Substitutions in a minibinder against a Microbacterium macro domain-containing protein

The binder covered a surface of the Microbacterium macro domain-containing protein formed mostly by loops, in which aromatic and aliphatic side chains lay beside a few basic ones. All structures and binding effects were computed, and none was measured.

Target sequence: MQTELTLAHVDRDITTIPVDAIVNPWNRNFVPRWLLMPGGVSGALKRKTGPEPWQDLARHGMLDLGQAVTTSAGALPTAKALIHVAGLTVMWKATPESVRLSTVNAVAEARAHGFRSLAIPLIGAGHGGLTAEESRTEILRALDPTAPLHVIVVEHTP

Starting sequence of the 80-residue binder: DKELIRKAKREFIAVVNRLIYKRYGVKLDDEEYKREAEALLDLPFPEFMHKLVDVLKEFSGLTEAQLEEVFEEAHKELNQ

Predicted complex (target, then binder):
């Protein structure tokens, strides 16, 4: 039985990793979700899950910065759930704080649902303005080493 | 649909301009501002947002923190 946090780092498509939950970096925006073609992690996930998780996500409205919301994984066979996090400000910028809040809240969601494994992409890297190393550092700092959770940090950029 | 996305971006800009005037008394009616804001409508969302913040800082004189509060309110209004 797992009694503490364990880590792995992988460089592969997050949608292919068998886990209980996949963290989806989700942007706060004013455009109806059906008009946006999500890119990156969100786009890869949507192509495999189908629409159901995104319809569920829409019912939560606009997420606050760092807020995490759990939905089903729809048709995606590698995960039980998606944990959507609002890692960017309304100006589409990440900060160390937004990455830490997103990570803390994603872990809290995973634990509340009884999940034992979690795949996390590099929140805020790229157009969010953080380097991969800055994002990774803040994710790792935010993890509780006593949490009984296997965390896979996904280094792949889609 | 590109035209619907452009329309949504124009609406966002209009709400932001109104809220800046309401909160801070700054009218963003300069023709140069209008031209620069219009030029942003075809950019991908990350670039659109980042450059819009730069344009707004230049023409309004507001800080990034003040603009963030305005953007928060604008998003809430548009997502109702």
């Amino acid at each position: 039985m797992q009694t503490e946090l364990t880590l792995a780092h992988v460089d592969r498509d997050i949608t292919t990793i068998p886990v209980d939950a996949i963290v989806n970096p989700w942007n706060r925006n004013f455009v109806p979700r059906w008009l946006l073609m999500p890119g990156g992690v969100s786009g890869a996930l949507k192509r495999k899950t189908g629409p159901e998780p995104w319809q569920d996500l829409a019912r939560h409205g606009m997420l606050d910065l760092g807020q995490a919301v759990t939905t089903s994984a729809g048709a995606l066979p590698t995960a039980k759930a998606l944990i959507h996090v609002a890692g960017l400000t309304v100006m589409w910028k990440a900060t160390p704080e937004s990455v830490r809040l997103s990570t803390v809240n994603a872990v809290a969601e995973a634990r509340a649902h009884g999940f034992r494994s979690l795949a996390i992409p590099l929140i805020g890297a790229g157009h969010g303005g953080l380097t991969a190393e800055e994002s990774r550092t803040e994710i790792l700092r935010a993890l509780d080493p006593t949490a009984p959770l296997h965390v896979i940090v996904v280094e792949h950029t889609p | 649909d590109k035209e619907l996305i452009r329309k949504a971006k124009r609406e966002f800009i209009a709400v932001v301009n109104r809220l800046i005037y309401k909160r801070y008394g700054v009218k963003l009616d300069d023709e140069e501002y209008k031209r620069e804001a219009e030029a942003l409508l075809d950019l991908p969302f990350p670039e659109f947002m980042h450059k819009l913040v730069d344009v707004l800082k230049e023409f309004s004189g507001l800080t990034e923190a003040q603009l963030e509060e305005v953007f928060e309110e604008a998003h809430k209004e548009l997502n109702q």

Binder helix 3 lay against target Phe30, Val31, Leu36 and Trp92, while helix 4 ran past target Arg28, Met62, Val90 and Met91. Helix 1 reached target Phe30 and Leu35. Each design was made from, and compared with, the best design up to that point, termed the parent sequence.

(1) In K9E/E64D/E68D, two glutamates of helix 4 were shortened. Both had rested on target Met91, and binder Glu64 had formed a salt bridge with target Lys93; binder Lys9 had only grazed target Phe30. Relative to the parent sequence, predicted binding deteriorated. The aspartates scarcely reached Met91 and the salt bridge disappeared, suggesting a cost from shorter side chains, although the charge reversal at position 9 may have contributed.

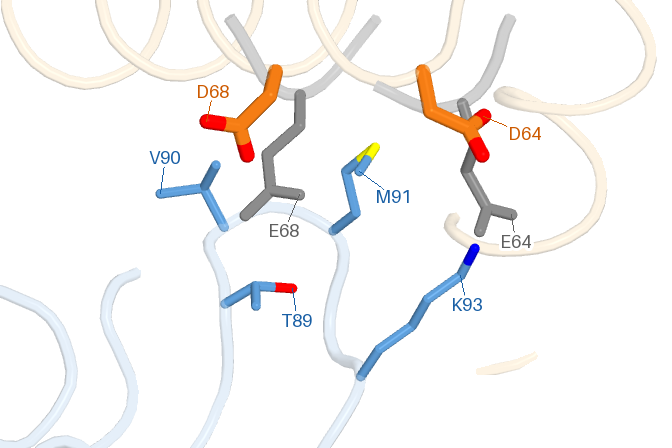
E68D and E64D near target Met91 and Lys93, with old side chains gray, new ones orange and target residues blue. The close-ups each come from a single predicted structure, whose polar contacts are dashed; some don't hold up in repeat predictions, and the text doesn't count them.

(2) L4Y/F45Y/E68W replaced binder Leu4, which had touched target Leu35; Phe45, which had sat among target Phe30, Val31, Leu36 and Trp92; and Glu68, which had touched target Met91. Once these substitutions were present, computed affinity was far lower. No reliable binding arrangement emerged. A hydroxyl in a nonpolar pocket or the added bulk elsewhere might have been responsible.

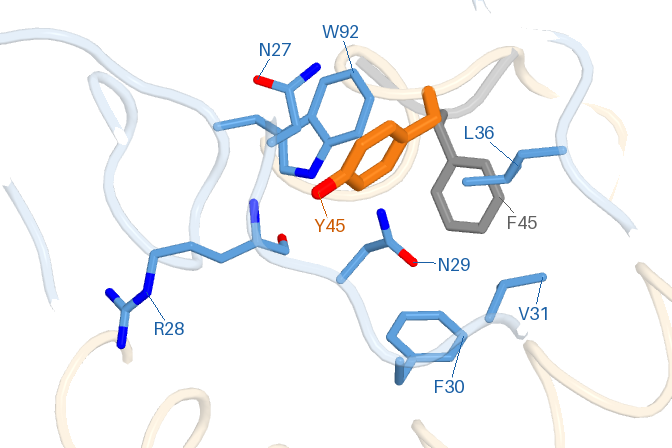
F45Y laid onto the earlier design's pose, near target Phe30, Val31, Leu36 and Trp92.

(3) E64I/E68V put branched nonpolar residues in place of the glutamates that had contacted target Met91 and, from position 64, Lys93. For this pair, modelled binding to the target was much lower. The binder could not be placed with confidence. Both new residues branch close to the backbone and favor helices less than glutamate does, which may have unsettled helix 4.

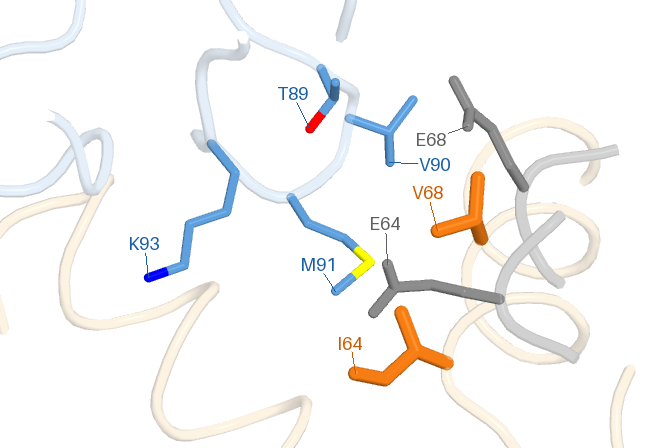
E68V and E64I beside target Thr89, Val90, Met91 and Lys93.

(4) K9F/F71M/L78E altered binder Lys9, at the fringe of target Phe30; Phe71, against target Val90 and Met91; and Leu78, against Phe30. With this variant, binding was expected to decrease relative to the parent sequence. Binder Phe9 reached target Val31, but Met71 held only target Val90. Losing the ring against Met91 plausibly outweighed the contacts gained, though that effect was not isolated.

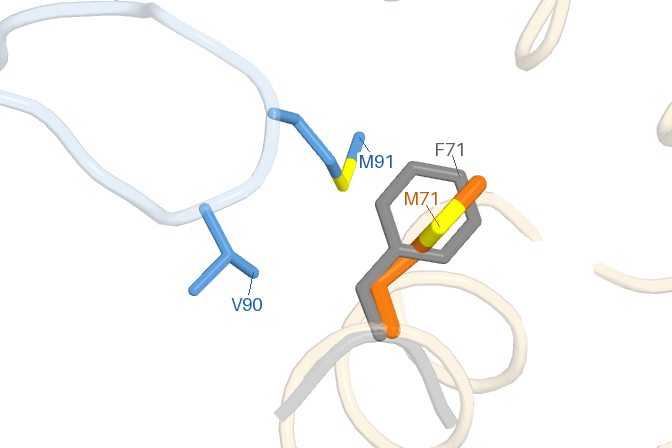
F71M beside target Val90 and Met91.

(5) A8Q/F45Y/H50Y changed binder Ala8, marginally in contact with target Phe30 and Val31, together with Phe45 in its nonpolar pocket and His50. The histidine had lain against target Trp92 and Lys93 and hydrogen-bonded to the Trp92 backbone. Against the parent sequence, predicted binding deteriorated sharply, and no dependable pose was obtained. The recurrence of F45Y cast suspicion on its hydroxyl, but replacing the histidine could equally have mattered.

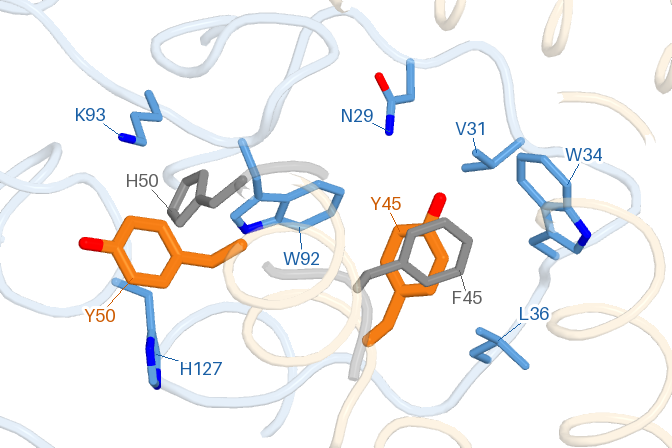
H50Y and F45Y near target Val31, Leu36, Trp92 and Lys93.

(6) F45M/E64D/E68M exchanged the binder ring lying among target Phe30, Val31, Leu36 and Trp92, as well as both glutamates on target Met91. Once these were in the sequence, predicted affinity was higher, and this design became the parent sequence. Binder Met45 contacted target Phe30, Val31 and Trp92, Met68 covered target Thr89 and Met91, and Asp64 lacked the salt bridge. A flexible methionine may have fitted the nonpolar surface better at either position; the bridge to target Lys93 appeared dispensable.

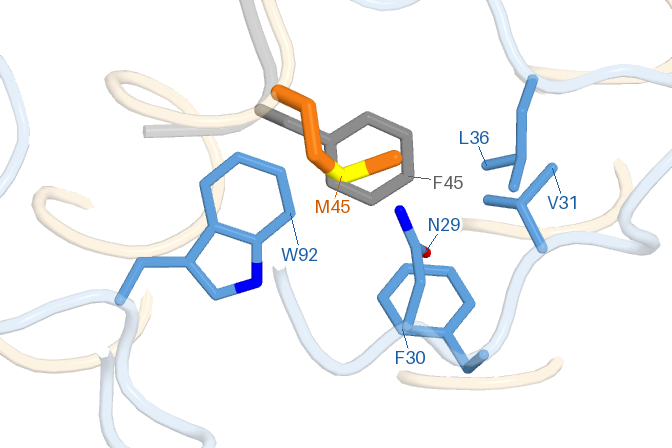
F45M among target Phe30, Val31, Leu36 and Trp92.

(7) P46N/E72W/H75A removed binder Pro46 from target Trp92 and His127, Glu72 from its salt bridge with target Arg28, and His75 from target Asn29, Phe30, Met62 and Val90. For this design, computed binding was far lower. The pose was too uncertain to assign contacts. Loss of the proline packing or the charge pair was a plausible cause, but the three effects could not be separated.

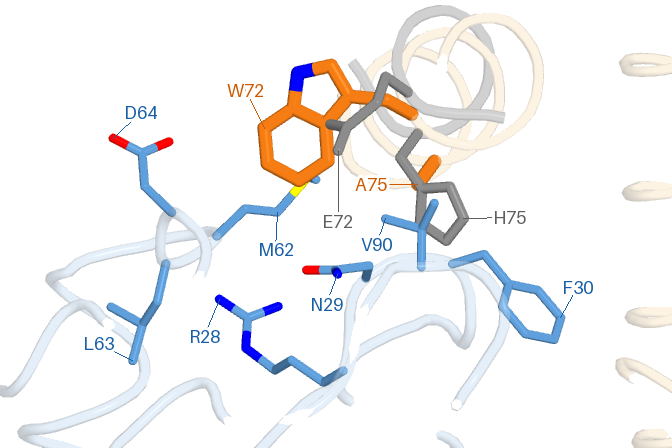
H75A and E72W near target Arg28, Phe30, Met62 and Val90.

(8) K9R/M68E/H75A replaced binder Lys9, by then against target Phe30; Met68, on target Thr89 and Met91; and His75, among target Asn29, Phe30, Met62 and Val90. Binding of this variant was expected to increase over the parent sequence, and all three substitutions were carried forward. Binder Arg9 made no persistent contact, Glu68 touched target Met91, and Ala75 touched target Phe30 and Met62. Binder Asn79 gained packing against Phe30, while Phe12 and Met45 lost it. The small alanine may have let helix 4 settle closer, and it was evidently compatible with this surface despite design 7.

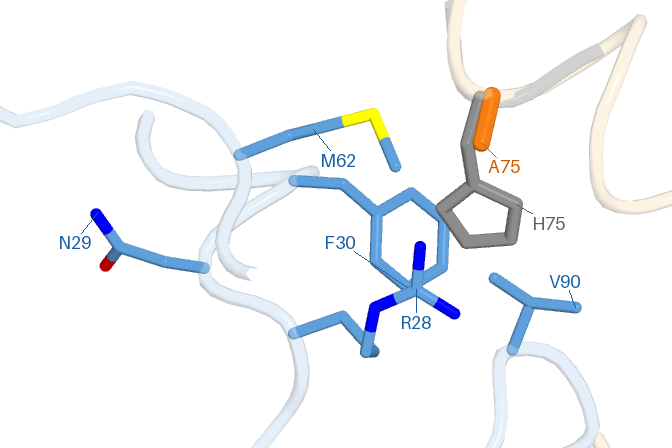
H75A beside target Asn29, Phe30, Met62 and Val90.

(9) I5D/A75S/K76L affected binder Ile5, which had touched target Met37; Ala75, on target Phe30 and Met62; and Lys76, also on Met62. Relative to the parent sequence, modelled binding deteriorated. Binder Ser75 hydrogen-bonded to the target Phe30 backbone and Leu76 stayed on Met62, whereas Asp5 only brushed target Leu35. The new bond perhaps failed to repay the cost of bringing polar groups against nonpolar surface.

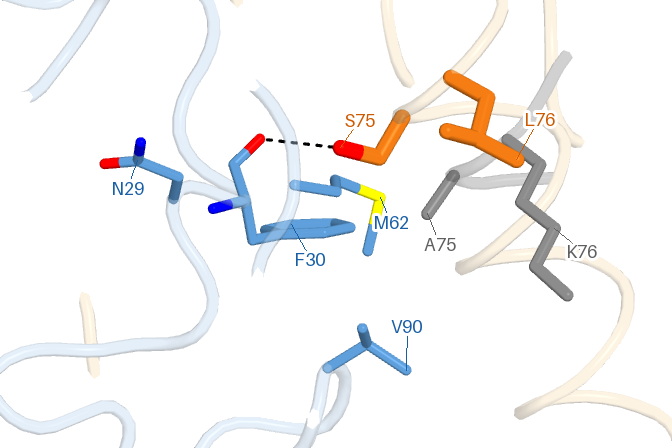
A75S and K76L near target Phe30 and Met62.

(10) L4E/P46D/V53T made three binder positions more polar. Leu4 had lacked a lasting contact, Pro46 had rested on target Trp92 and His127, and Val53 had rested on target Met91. With these in place, predicted affinity was lower. Binder Thr53 retained Met91, but Asp46 kept only His127, suggesting that a carboxylate was a poor replacement for a proline ring against tryptophan.

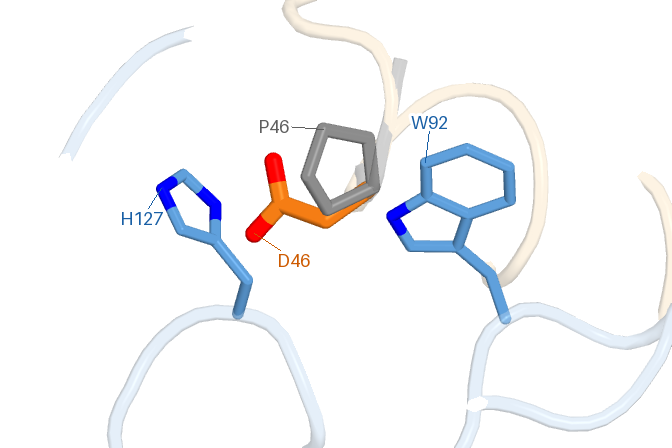
P46D beside target Trp92 and His127.

(11) T63S/L78E changed a binder loop residue and one near the end of helix 4, neither then in steady contact with the target. For this pair, computed binding was lower. Binder Ser63 remained away from the interface, and Glu78 skimmed target Phe30 and Trp34. A charge beside these rings may have been unfavorable, as L78E also occurred in design 4, but the contacts explained little.

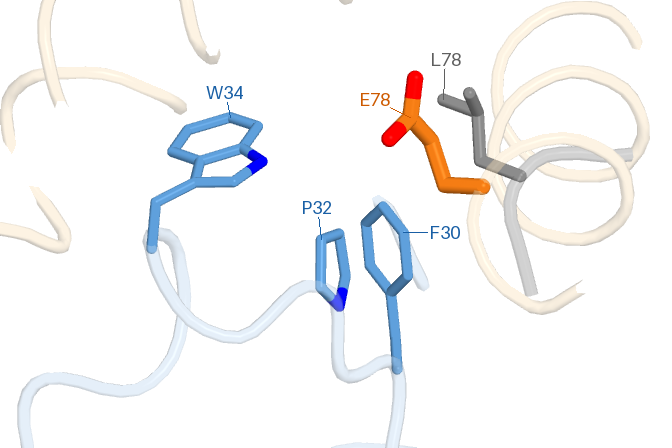
L78E near target Phe30, Pro32 and Trp34.

(12) K22E/V53G reversed a charge in helix 1 that had no stable target contact and removed the helix 3 side chain resting on target Met91. With this variant, binding was expected to increase, and it became the parent sequence. Binder Glu22 stayed out of contact and Gly53 hardly met the target, but Met49 and Leu67 now lay against target Met91, and Glu68 hydrogen-bonded to target Thr89. Removing the valine probably made room for Met91 between the helices, although a contribution from K22E could not be excluded.

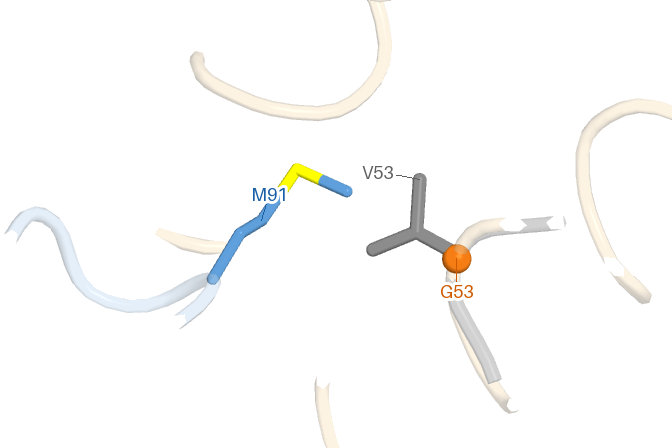
V53G beside target Met91.

(13) E68D/F71I/E72V altered the binding face of helix 4, where Glu68 had hydrogen-bonded to target Thr89, Phe71 had covered target Val90 and Met91, and Glu72 had paired with target Arg28. Compared with the parent sequence, predicted binding deteriorated greatly. Binder Asp68 took over the salt bridge but left Thr89, while Ile71 and Val72 found nonpolar contacts. Binder Leu67 lost target Met91 and Ala75 lost target Met62, suggesting that the helix sat less well overall.

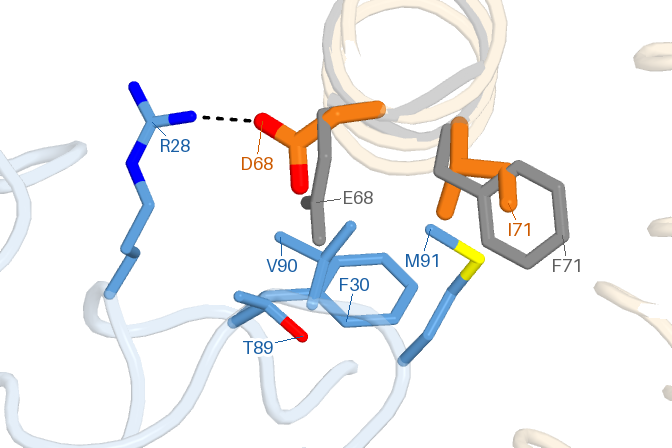
E68D and F71I near target Arg28, Thr89, Val90 and Met91, with the old binder laid onto the new pose.

(14) A37S/T63S introduced serines into helix 2 and a binder loop, at positions without sustained target contact. Once both were present, computed affinity was essentially unchanged, and the parent sequence was retained. Neither serine engaged the target, as was reasonable for mild changes away from the interface.

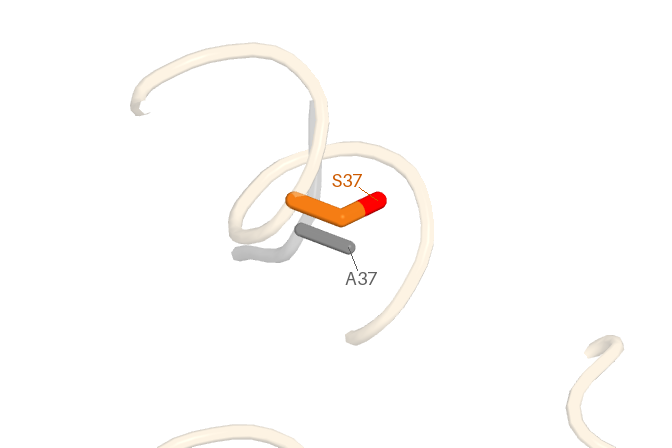
A37S, with no target residue close enough to be drawn.

(15) E47D/G53Y/A75R shortened binder Glu47, at the edge of target His127, and enlarged two small residues: Gly53, next to target Met91, and Ala75, on target Phe30, Met62 and Val90. For this combination, predicted binding was far lower. No trustworthy complex was obtained. Crowding was a likely cause, since both enlarged positions had been trimmed in earlier favorable designs.

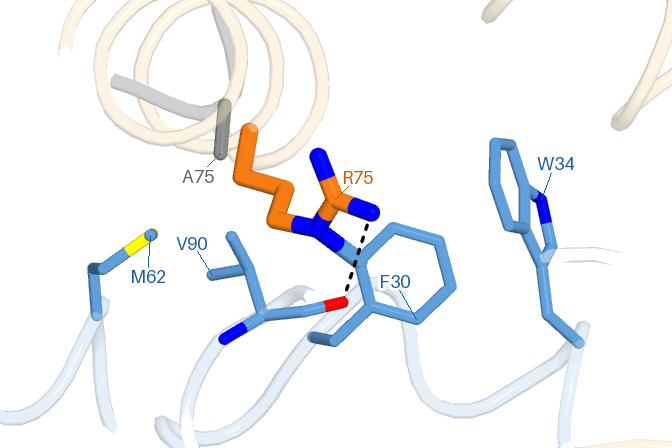
A75R near target Phe30, Trp34, Met62 and Val90.

(16) L4N/F71Y/K76R replaced binder Leu4, lightly touching target Trp34 and Leu35; Phe71, on target Val90 and Met91; and Lys76, on target Met62. Binding of this variant was expected to decrease relative to the parent sequence. Binder Tyr71 and Arg76 kept those partners, but Arg76 approached the likewise positive target Arg28. Hydrogen bonds from binder His50 to target His127 and from binder Glu68 to target Thr89 were lost. Repulsion or the added hydroxyl may have disturbed the fit.

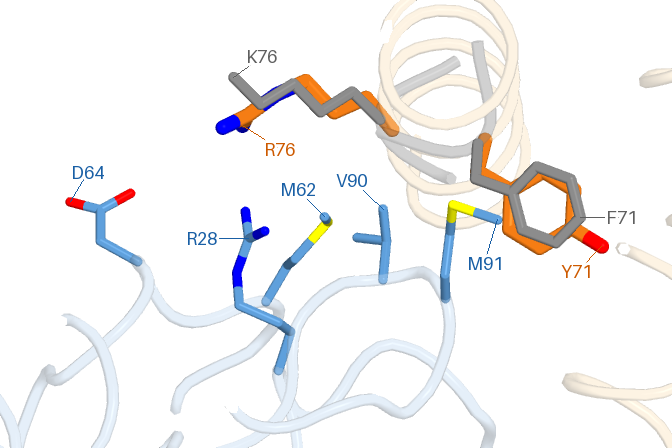
F71Y and K76R near target Arg28, Met62, Val90 and Met91.

(17) F12M/H50Q/A75S changed binder Phe12, on target Val90; His50, which had lain against target Trp92 and His127 and bonded to their backbones; and Ala75, on target Phe30, Met62 and Val90. Relative to the parent sequence, modelled binding deteriorated severely. Binder Gln50 preserved the backbone bonds but not the His127 packing, and Met12 moved to target Phe30 and Trp34. The pose shifted, bringing binder Lys57 near target Lys93. Hydrogen bonding alone seemed insufficient to hold the earlier fit.

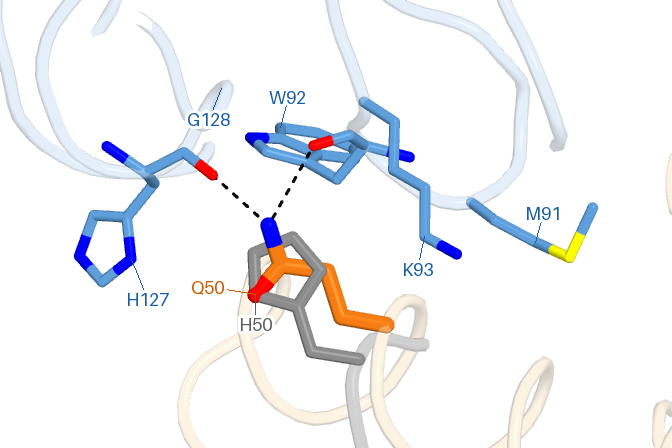
H50Q beside target Trp92, Lys93 and His127.

(18) I5H/M45I/E72K replaced binder Ile5, on target Leu35; Met45, among target Val31, Leu36 and Trp92; and Glu72, paired with target Arg28. Once these were in the sequence, predicted affinity was much lower. Binder His5 touched target Met37, Ile45 reached only target Trp92, and Lys72 set a positive charge beside Arg28. Repulsion in place of attraction and a less completely filled pocket probably both contributed.

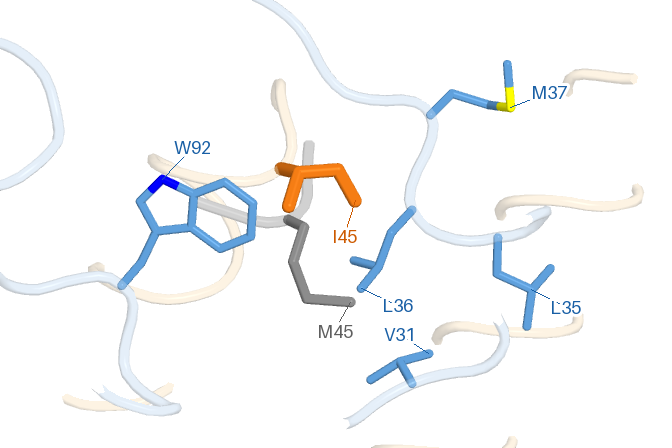
M45I near target Val31, Leu36 and Trp92.

Design 12 was the best overall, with a confidently modelled interface and far better predicted binding than the start. It carried K9R/K22E/F45M/V53G/E64D/H75A, accumulated through designs 6, 8 and 12, with position 68 restored to glutamate.

Final sequence: DKELIRKARREFIAVVNRLIYERYGVKLDDEEYKREAEALLDLPMPEFMHKLGDVLKEFSGLTDAQLEEVFEEAAKELNQ

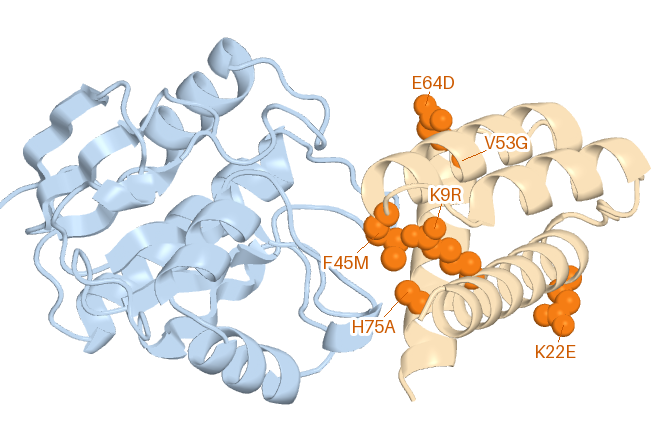
The final complex, with the target pale blue, the binder pale orange and side chains that differ from the start as orange spheres.

The predictions favored a largely nonpolar interface carried by binder helices 3 and 4, although every design combined substitutions, so individual preferences remained inferences. In helix 3, they favored flexible Met45 against target Val31, Leu36 and Trp92, and Met49 against target Phe30, Met91 and Trp92. Binder Pro46 and His50 supplied rings against target Trp92 and His127, with the histidine adding backbone hydrogen bonds. In helix 4, the preferred residues were nonpolar Leu67 and Phe71 around target Met91, Glu68 reaching target Thr89, acidic Glu72 opposite target Arg28, and Asn79 bonding to the target Phe30 backbone.

Small residues were favored at binder positions 53 and 75, where glycine and alanine appeared to leave room for the target's own side chains. The predictions disfavored designs with bulky residues at these sites, serine at 75, tyrosine or isoleucine at 45, acidic residues at 46 or 78, replacements for Phe71, or a positive charge brought close to target Arg28.